The binder covers a loop-rich surface of a Bacillota bifunctional 2-keto-4-hydroxyglutarate aldolase/2-keto-3-deoxy-6-phosphogluconate aldolase, where a mostly hydrophobic patch runs beside a polar, charged pocket. Everything said here about structures and binding comes from computed predictions, with nothing measured.

Target sequence: MRKEQVIENVMKSGLIVVVRAQSAEEAYRITDACLEGGVKLIEITFTVKGAHHVIEELSKKYDEKDLILGAGTVMDEQTARTAILSGAQYIIAPHLDIPTVTMCHRYRVVAMPGCMTPREISMATEAGVDIVKVFPGEVLGTQFIKAVKGPMPYLNLVVNGGVNENNAKDWIKAGACGVGVGGNITKYAKTGEYHKITATAKQILNSIKEAKEALNG

Starting nanobody (VHH): QVQLVESGGGVVQPGRSLRLSCAASGFDHTPDSVGWYRQAPGKQRELVASIVTSNDTTNYADSVKGRFTISRDNSKNTMYLQMNSLKPEDTAVYYCATITIDLEEDTFEMHWGQGTQVTVSS

The two are predicted to dock like this:
């Protein structure tokens, strides 16, 4: 999938599910439950044992129209290159690492580095980043989004950390283009309640859709 | 072994001021953020104010912006919340917290104080 199409899908969907799992089998089951709920954007974290293999298998199993697959917890350019080779269409990092961003851009792959300050966001934008991950949202609050978008209205921000089915809409209303959600959706895998993953994902997607429609109306 | 001790809470009349303090000890390393949260009866805990320790960037909830000021003194490992123009709706238990980002796990960990009661009433 072209970089521009990935960016478009992030803006349209507004939800990236962060899959952090104890095994490849758990990652597959979580992914399936999310897709059943209407999720299109999945991030497999490199904390998953064999993450590159999971990414490769998912990229073979699903057409890119049904699953837009990213890699998360990508700490350096070597890991970014491995993830890209395995089939990742976007790279998400917990921090801003310029060599990692450069690696992604060399292969025309979306990079979403994690930032928690206006200075980091400005540095990411200077490096050509199209979407900045704001992390952790629980520390920064929705006012942070308003504060940085005032002087920099062109920013595309995806918020991670503490996002759930009750507050996702508040991030969108504050000006974020999307949210990343991990444990608040995936926790039900620990109890085998995959139907709750599906239901929660659907609820979050509907909440985001309503918030985006309200802003346009 | 992180320990956070809040002080400065109490009962005050509307329009008055309070200053909360949070003394921190037992850190292996500097936390990535420090902050104040509050929980009113029957409500969920909410962010009041925070500081990103790398550059002292501050964040405030809409409901307190312009009235509250978060600050810290690195030499004393102490964080403060100056609360001016207090309103009855500011009544809550106030907690200080530290936040450490775990880059390898792409997560964050919070450490909480025990809390201090602030009551705004006549």
């Amino acid at each position: 999938m072209r970089k521009e199409q990935v960016i478009e899908n992030v803006m349209k969907s507004g939800l990236i599910v962060v899959v952090r799992a104890q095994s490849a089998e758990e990652a597959y089951r979580i992914t399936d439950a999310c897709l059943e709920g209407g999720v299109k954007l999945i991030e497999i974290t490199f904390t998953v044992k064999g993450a590159h293999h999971v990414i490769e298998e998912l990229s073979k199993k699903y057409d890119e129209k049904d699953l837009i697959l990213g890699a998360g917890t990508v700490m350096d350019e070597q890991t970014a290159r491995t993830a890209i080779l395995s089939g990742a269409q976007y790279i998400i990092a917990p921090h801003l690492d310029i060599p990692t961003v450069t690696m992604c851009h060399r292969y025309r792959v979306v990079a979403m580095p994690g930032c928690m300050t206006p200075r980091e966001i400005s540095m990411a934008t200077e490096a050509g980043v199209d979407i900045v991950k704001v992390f952790p949202g629980e520390v920064l609050g929705t006012q942070f989004i308003k504060a940085v978008k005032g002087p920099m209205p062109y920013l595309n921000l995806v918020v991670n950390g503490g996002v759930n089915e009750n507050n996702a809409k508040d991030w969108i209303k504050a000006g974020a283009c999307g949210v990343g959600v991990g444990g608040n959706i995936t926790k039900y895998a620990k109890t085998g309640e995959y139907h709750k993953i599906t239901a929660t994902a659907k609820q979050i997607l509907n909440s985001i859709k309503e918030a985006k429609e309200a802003l346009n109306g | 072994q992180v320990q956070l001790v809040e002080s400065g809470g109490g009962v005050v009349q509307p329009g008055r001021s309070l200053r909360l303090s949070c003394a921190a000890s037992g850190f292996d390393h500097t936390p990535d953020s420090v902050g104040w949260y509050r929980q009113a009866p029957g409500k969920q805990r909410e962010l009041v104010a925070s500081i990103v320790t790398s550059n002292d960037t501050t964040n405030y909830a809409d409901s307190v912006k312009g009235r509250f000021t978060i600050s810290r003194d690195n030499s004393k490992n102490t964080m403060y919340l100056q609360m001016n123009s207090l309103k009855p709706e500011d009544t809550a238990v106030y907690y200080c917290a530290t936040i450490t980002i775990d880059l390898e796990e792409d997560t964050f960990e919070m450490h909480w104080g025990q809390g201090t009661q602030v009551t705004v009433s006549s």

Residues are numbered sequentially along each chain, without an antibody scheme. The binder's CDR3 reaches the pocket formed by target R20, E43, T73 and K133 and lies across target M116, F135 and P136. CDR2 and the framework cover target T117 and the short helical stretch from E138 to L140. The starting sequence is the first working design, and each step is compared with the working design of the moment.

The first step changes D to L at position 106, in CDR3, and is predicted to be damaging. The aspartate forms a salt bridge with target K133 and hydrogen-bonds to T73, although it sits near the like charge of E43. A leucine side chain can make neither bond, which probably explains the loss, but the variant cannot be placed reliably on the target.

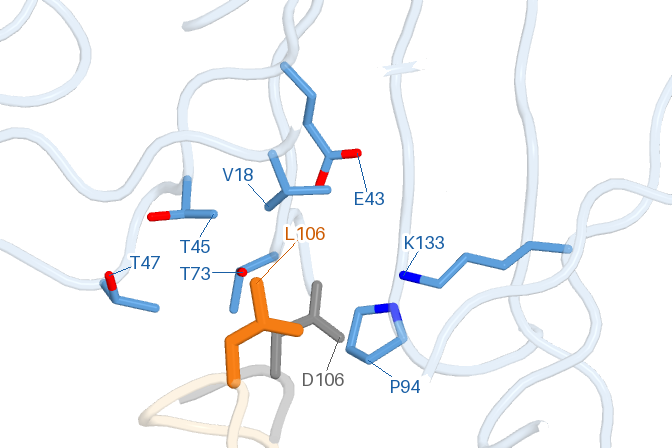
D to L at position 106, with the old side chain gray, the new one orange, and target residues including E43, T73 and K133 blue. In every panel, a dashed line is a polar contact in that particular model; a bond that most other predictions lack is treated as absent in the text.

Changing T to K at position 57, in CDR2, comes out behind in the prediction. The threonine only grazes target T117 and P118, and the lysine variant has no dependable binding geometry. Such light contacts do not explain the result.

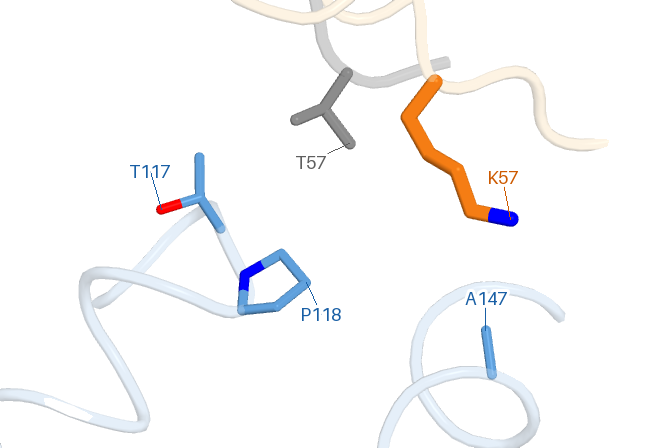
T to K at position 57, with target T117, P118 and A147.

Two CDR3 changes together, L to I at position 103 and D to A at position 106, give a poorer predicted binder. L103 rests against target M75 and P94, next to the aspartate's pocket. The variant's placement is uncertain. Alanine cannot keep the salt bridge to target K133, but the step does not separate the two changes.

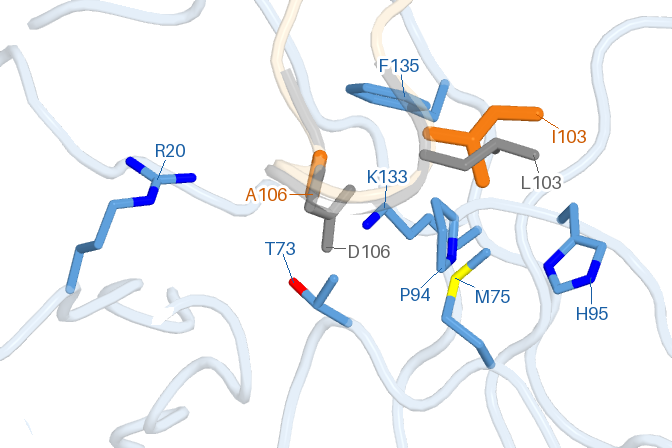
L to I at position 103 and D to A at position 106, with target T73, M75, P94 and K133.

Next, D to E at position 106 is predicted to weaken binding. Glutamate keeps the charge and adds a methylene group, yet no reliable complex emerges. This suggests that pairing with target K133 and T73 depends on reach as well as charge.

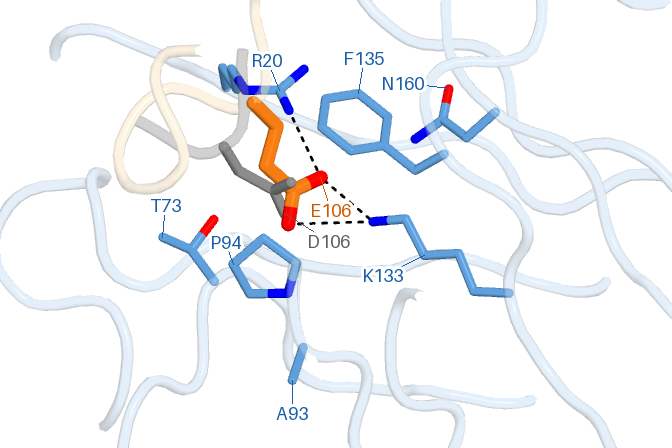
D to E at position 106, with target R20, T73 and K133.

Changing F to Y at position 108, in CDR3, is predicted to be advantageous. The ring still lies against target F135, P136, E138 and G161, and the residue now hydrogen-bonds to E138 and the backbone of G162. The hydroxyl probably helps by finding polar partners at the edge of a site that already fits the ring. Elsewhere, binder K65 meets target Q143, while binder S33 eases away from V139. Y108 enters the working design.

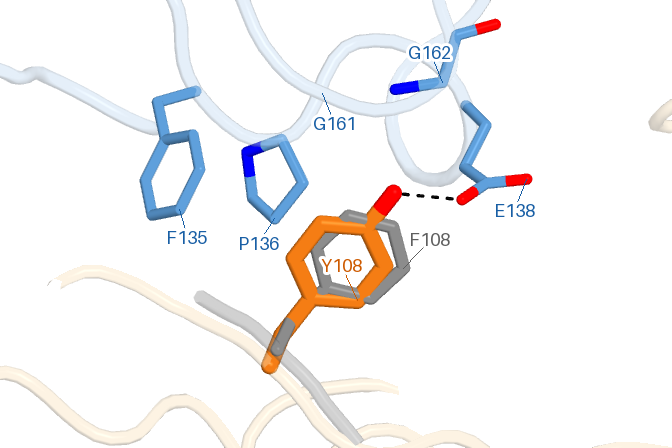
F to Y at position 108, with target F135, P136, E138, G161 and G162.

Pairing S to F at position 33, in CDR1, with D to L at position 106 comes out far behind in the prediction. S33 sits at the fringe of target M116 and V139, where a phenyl ring may not fit, and leucine again removes the pocket's charged partner. The modelled complex is too uncertain to show what either new side chain does.

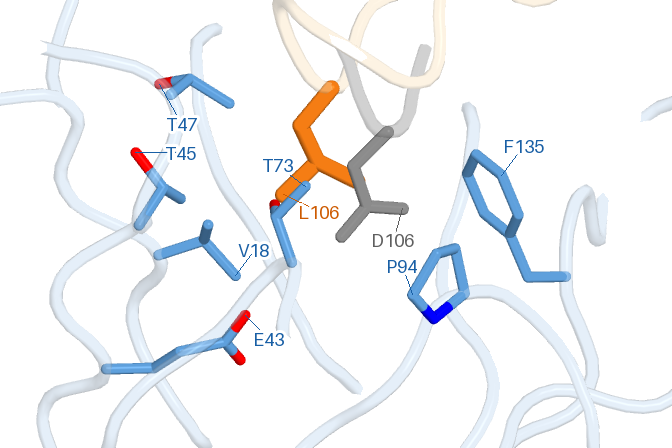
D to L at position 106, with target E43, T73, P94 and F135.

With N to D at position 55, in CDR2, the nanobody is a better predicted binder. The asparagine hardly reaches target T117, whereas the aspartate settles against it. Binder L47, V52 and L103 also gain contact with target L140, T117 and H95, respectively. A negative charge may suit the neighbourhood of target R119, though no salt bridge appears. D55 is carried forward.

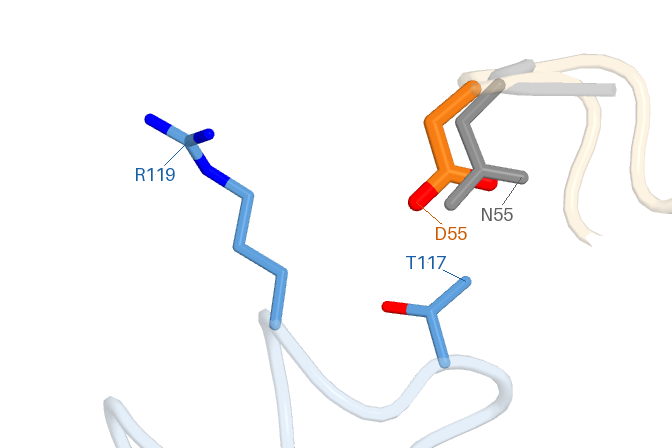
N to D at position 55, with target T117 and R119.

Changing V to A at position 52, also in CDR2, is predicted to weaken binding. Valine covers target M116 and T117, while alanine only brushes T117, so lost nonpolar contact is a likely cause. Other contacts shift too: binder S50 loses its hydrogen bond to the target backbone at V139, and binder N59 gains one at L140.

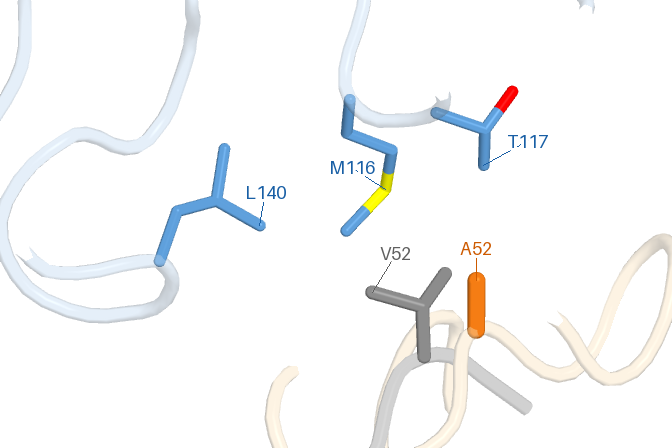
V to A at position 52, with target M116, T117 and L140.

The combination of S to L at position 50, in CDR2, and D to Y at position 106 is inferior by the score. Leucine lies against target V139 and L140 but gives up serine's hydrogen bond to the V139 backbone. Tyrosine touches target P94 and F135 without the aspartate's bonds to R20, T73 and K133. Both changes trade polar bonds for packing, and either could account for the decline.

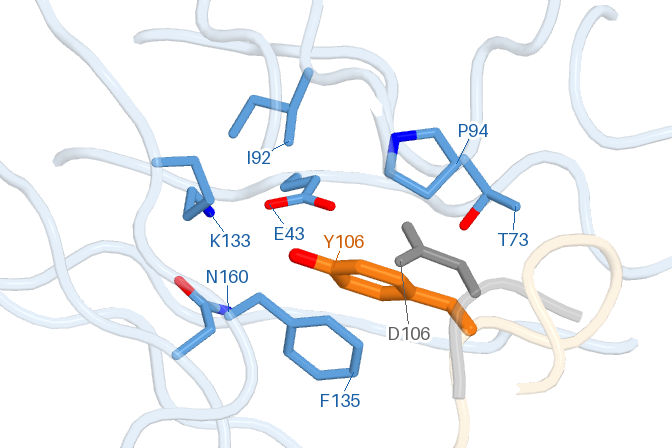
D to Y at position 106, with target T73, P94, K133 and F135.

Changing S to R at position 33 along with D to S at position 106 is predicted to be damaging. Arginine merely skims target M116, V139 and L140. The new serine keeps a hydrogen bond to target T73, but the links to K133 and R20 are gone, and binder S50 and V52 lose contacts as well. The missing salt bridge plausibly contributes, though neither change is isolated.

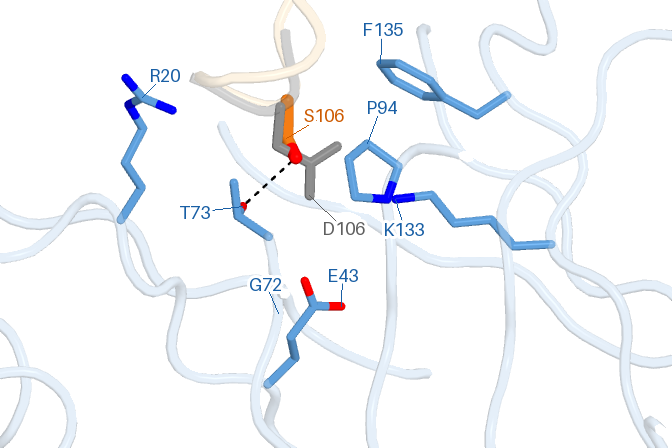
D to S at position 106, with target R20, T73 and K133.

In CDR3, E to Q at position 105 is predicted to be tolerated, leaving the result about level. Both residues hydrogen-bond to target R20 through their own backbone, which may be why the charge matters little. Binder I101 picks up contact with target F135, but the working design stays as it is.

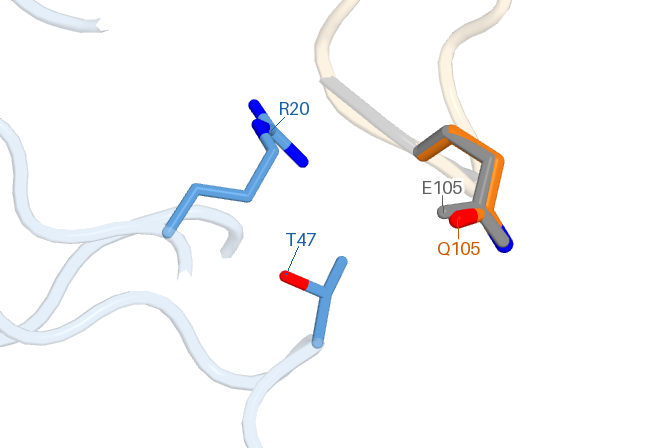
E to Q at position 105, with target R20 and T47.

Changing N to W at position 59, in CDR2, gives a much poorer predicted binder. The asparagine sits against target L140. An indole ring may be too bulky there, although the variant yields no trustworthy arrangement in which to check this.

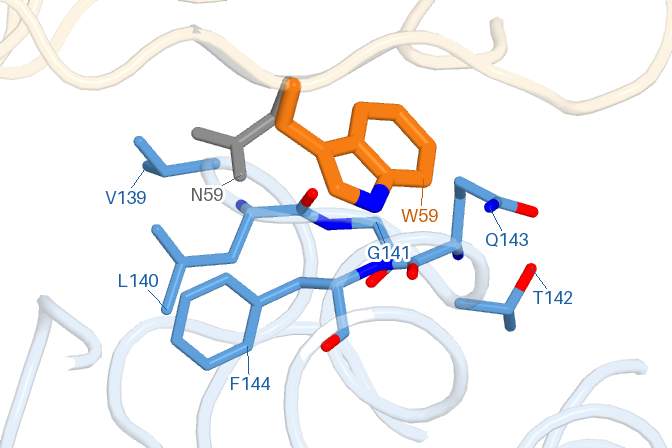
N to W at position 59, laid onto the earlier design's pose, with target V139, L140, G141 and Q143.

A step combining I to V at position 99, in CDR3, with E to Q at position 105 comes out ahead in the prediction. Valine contacts target V139 as isoleucine does, and the backbone bond to target R20 persists, so the contacts offer no clear reason. Since Q105 alone is about neutral in the same background, the gain probably comes from V99 or from the pairing. Both join the working design.

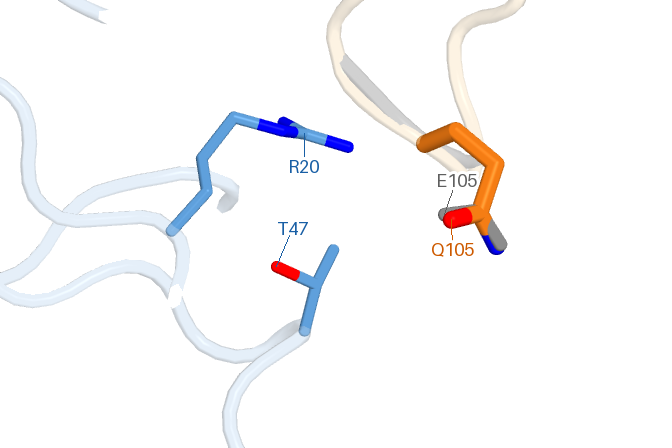
E to Q at position 105, with target R20 and T47.

Changing S to W at position 50 is predicted to weaken binding greatly. Tryptophan leans on target L140, and the hydrogen bond from this position to the V139 backbone disappears. Binder D55 and N59 lose their packing, and the salt bridge from binder D62 to target K146 breaks. The large ring appears to dislodge this side of the interface.

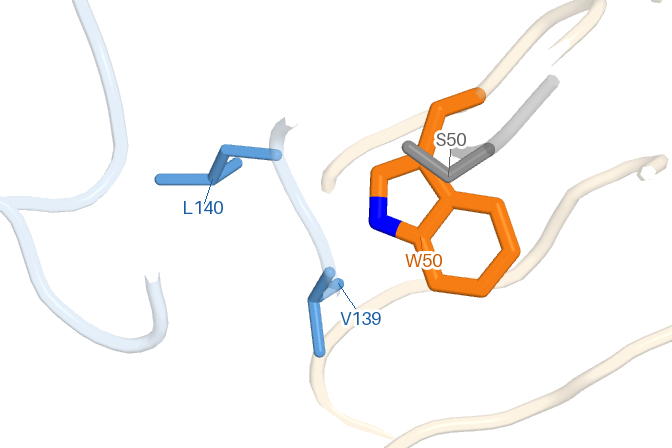
S to W at position 50, with target V139 and L140.

On its own, S to D at position 33 is far inferior by the score. Aspartate presses on target V139, which serine only approaches, while binder L47 and N59 lose contact with L140 and binder S50 loses its hydrogen bond. Holding a carboxylate against a hydrophobic patch, with no countercharge, is probably costly.

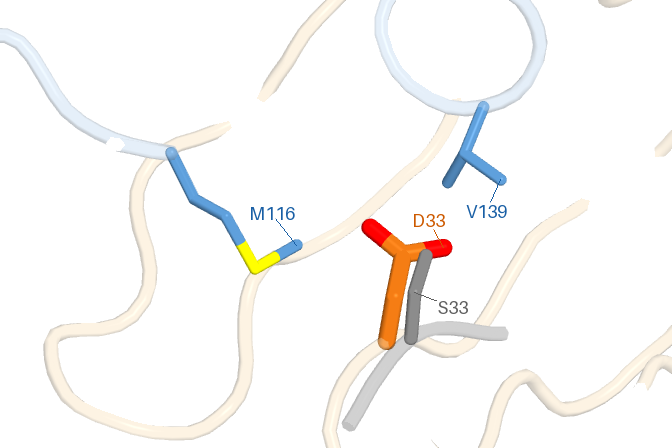
S to D at position 33, with target M116 and V139.

Changing S to R at position 54, in CDR2, leaves predicted binding essentially unchanged. Serine has only a glancing contact with target T117, whereas arginine lies along M116 and forms a salt bridge with E120. The cost of desolvating and ordering a long side chain may cancel these gains. The working design keeps S54.

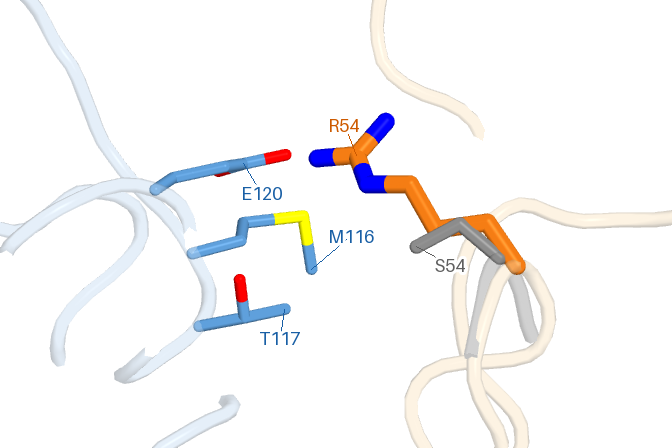
S to R at position 54, with target M116, T117 and E120.

Together, S to A at position 33 and I to M at position 101, in CDR3, are predicted to strengthen binding. Alanine stays at the margin of target M116 and V139, like serine. Methionine keeps isoleucine's contacts with target M116 and P136 and also reaches F135. Its flexible chain may follow this nonpolar surface better, but the credit belongs to the pair, and both are kept.

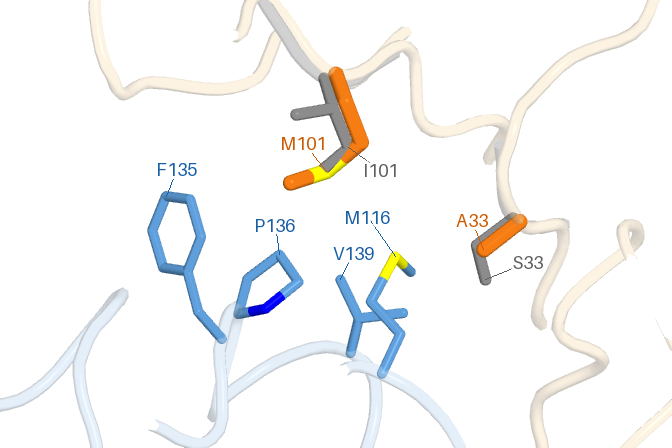
S to A at position 33 and I to M at position 101, with target M116, F135, P136 and V139.

This working design is the best of the series. It carries A33, D55, V99, M101, Q105 and Y108, is a far better predicted binder than the start, and has a confidently modelled interface.

Final sequence: QVQLVESGGGVVQPGRSLRLSCAASGFDHTPDAVGWYRQAPGKQRELVASIVTSDDTTNYADSVKGRFTISRDNSKNTMYLQMNSLKPEDTAVYYCATVTMDLEQDTYEMHWGQGTQVTVSS

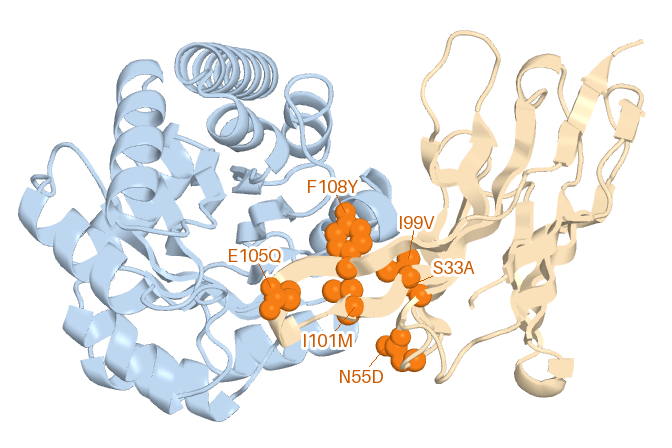
The whole final complex, with the target pale blue, the binder pale orange and the side chains that differ from the start as orange spheres.

The predictions favor a CDR3 that places aspartate at 106 against target K133 and T73, and tyrosine at 108 where it can both pack and hydrogen-bond. Around these, they favor nonpolar side chains: V99 on target V139, M101 across M116, F135 and P136, and L103 on M75, P94 and H95. Position 105 binds through its backbone and accepts glutamate or glutamine. In CDR2, they favor serine at 50 for its bond to the target backbone, valine at 52 and aspartate at 55 over target T117, and asparagine at 59, supported by framework Y37, L47 and D62.

The predictions argue against replacing D106, even with glutamate, shrinking V52, putting lysine at 57, or placing tryptophan at 50 or 59. Position 33 fares best when small and uncharged.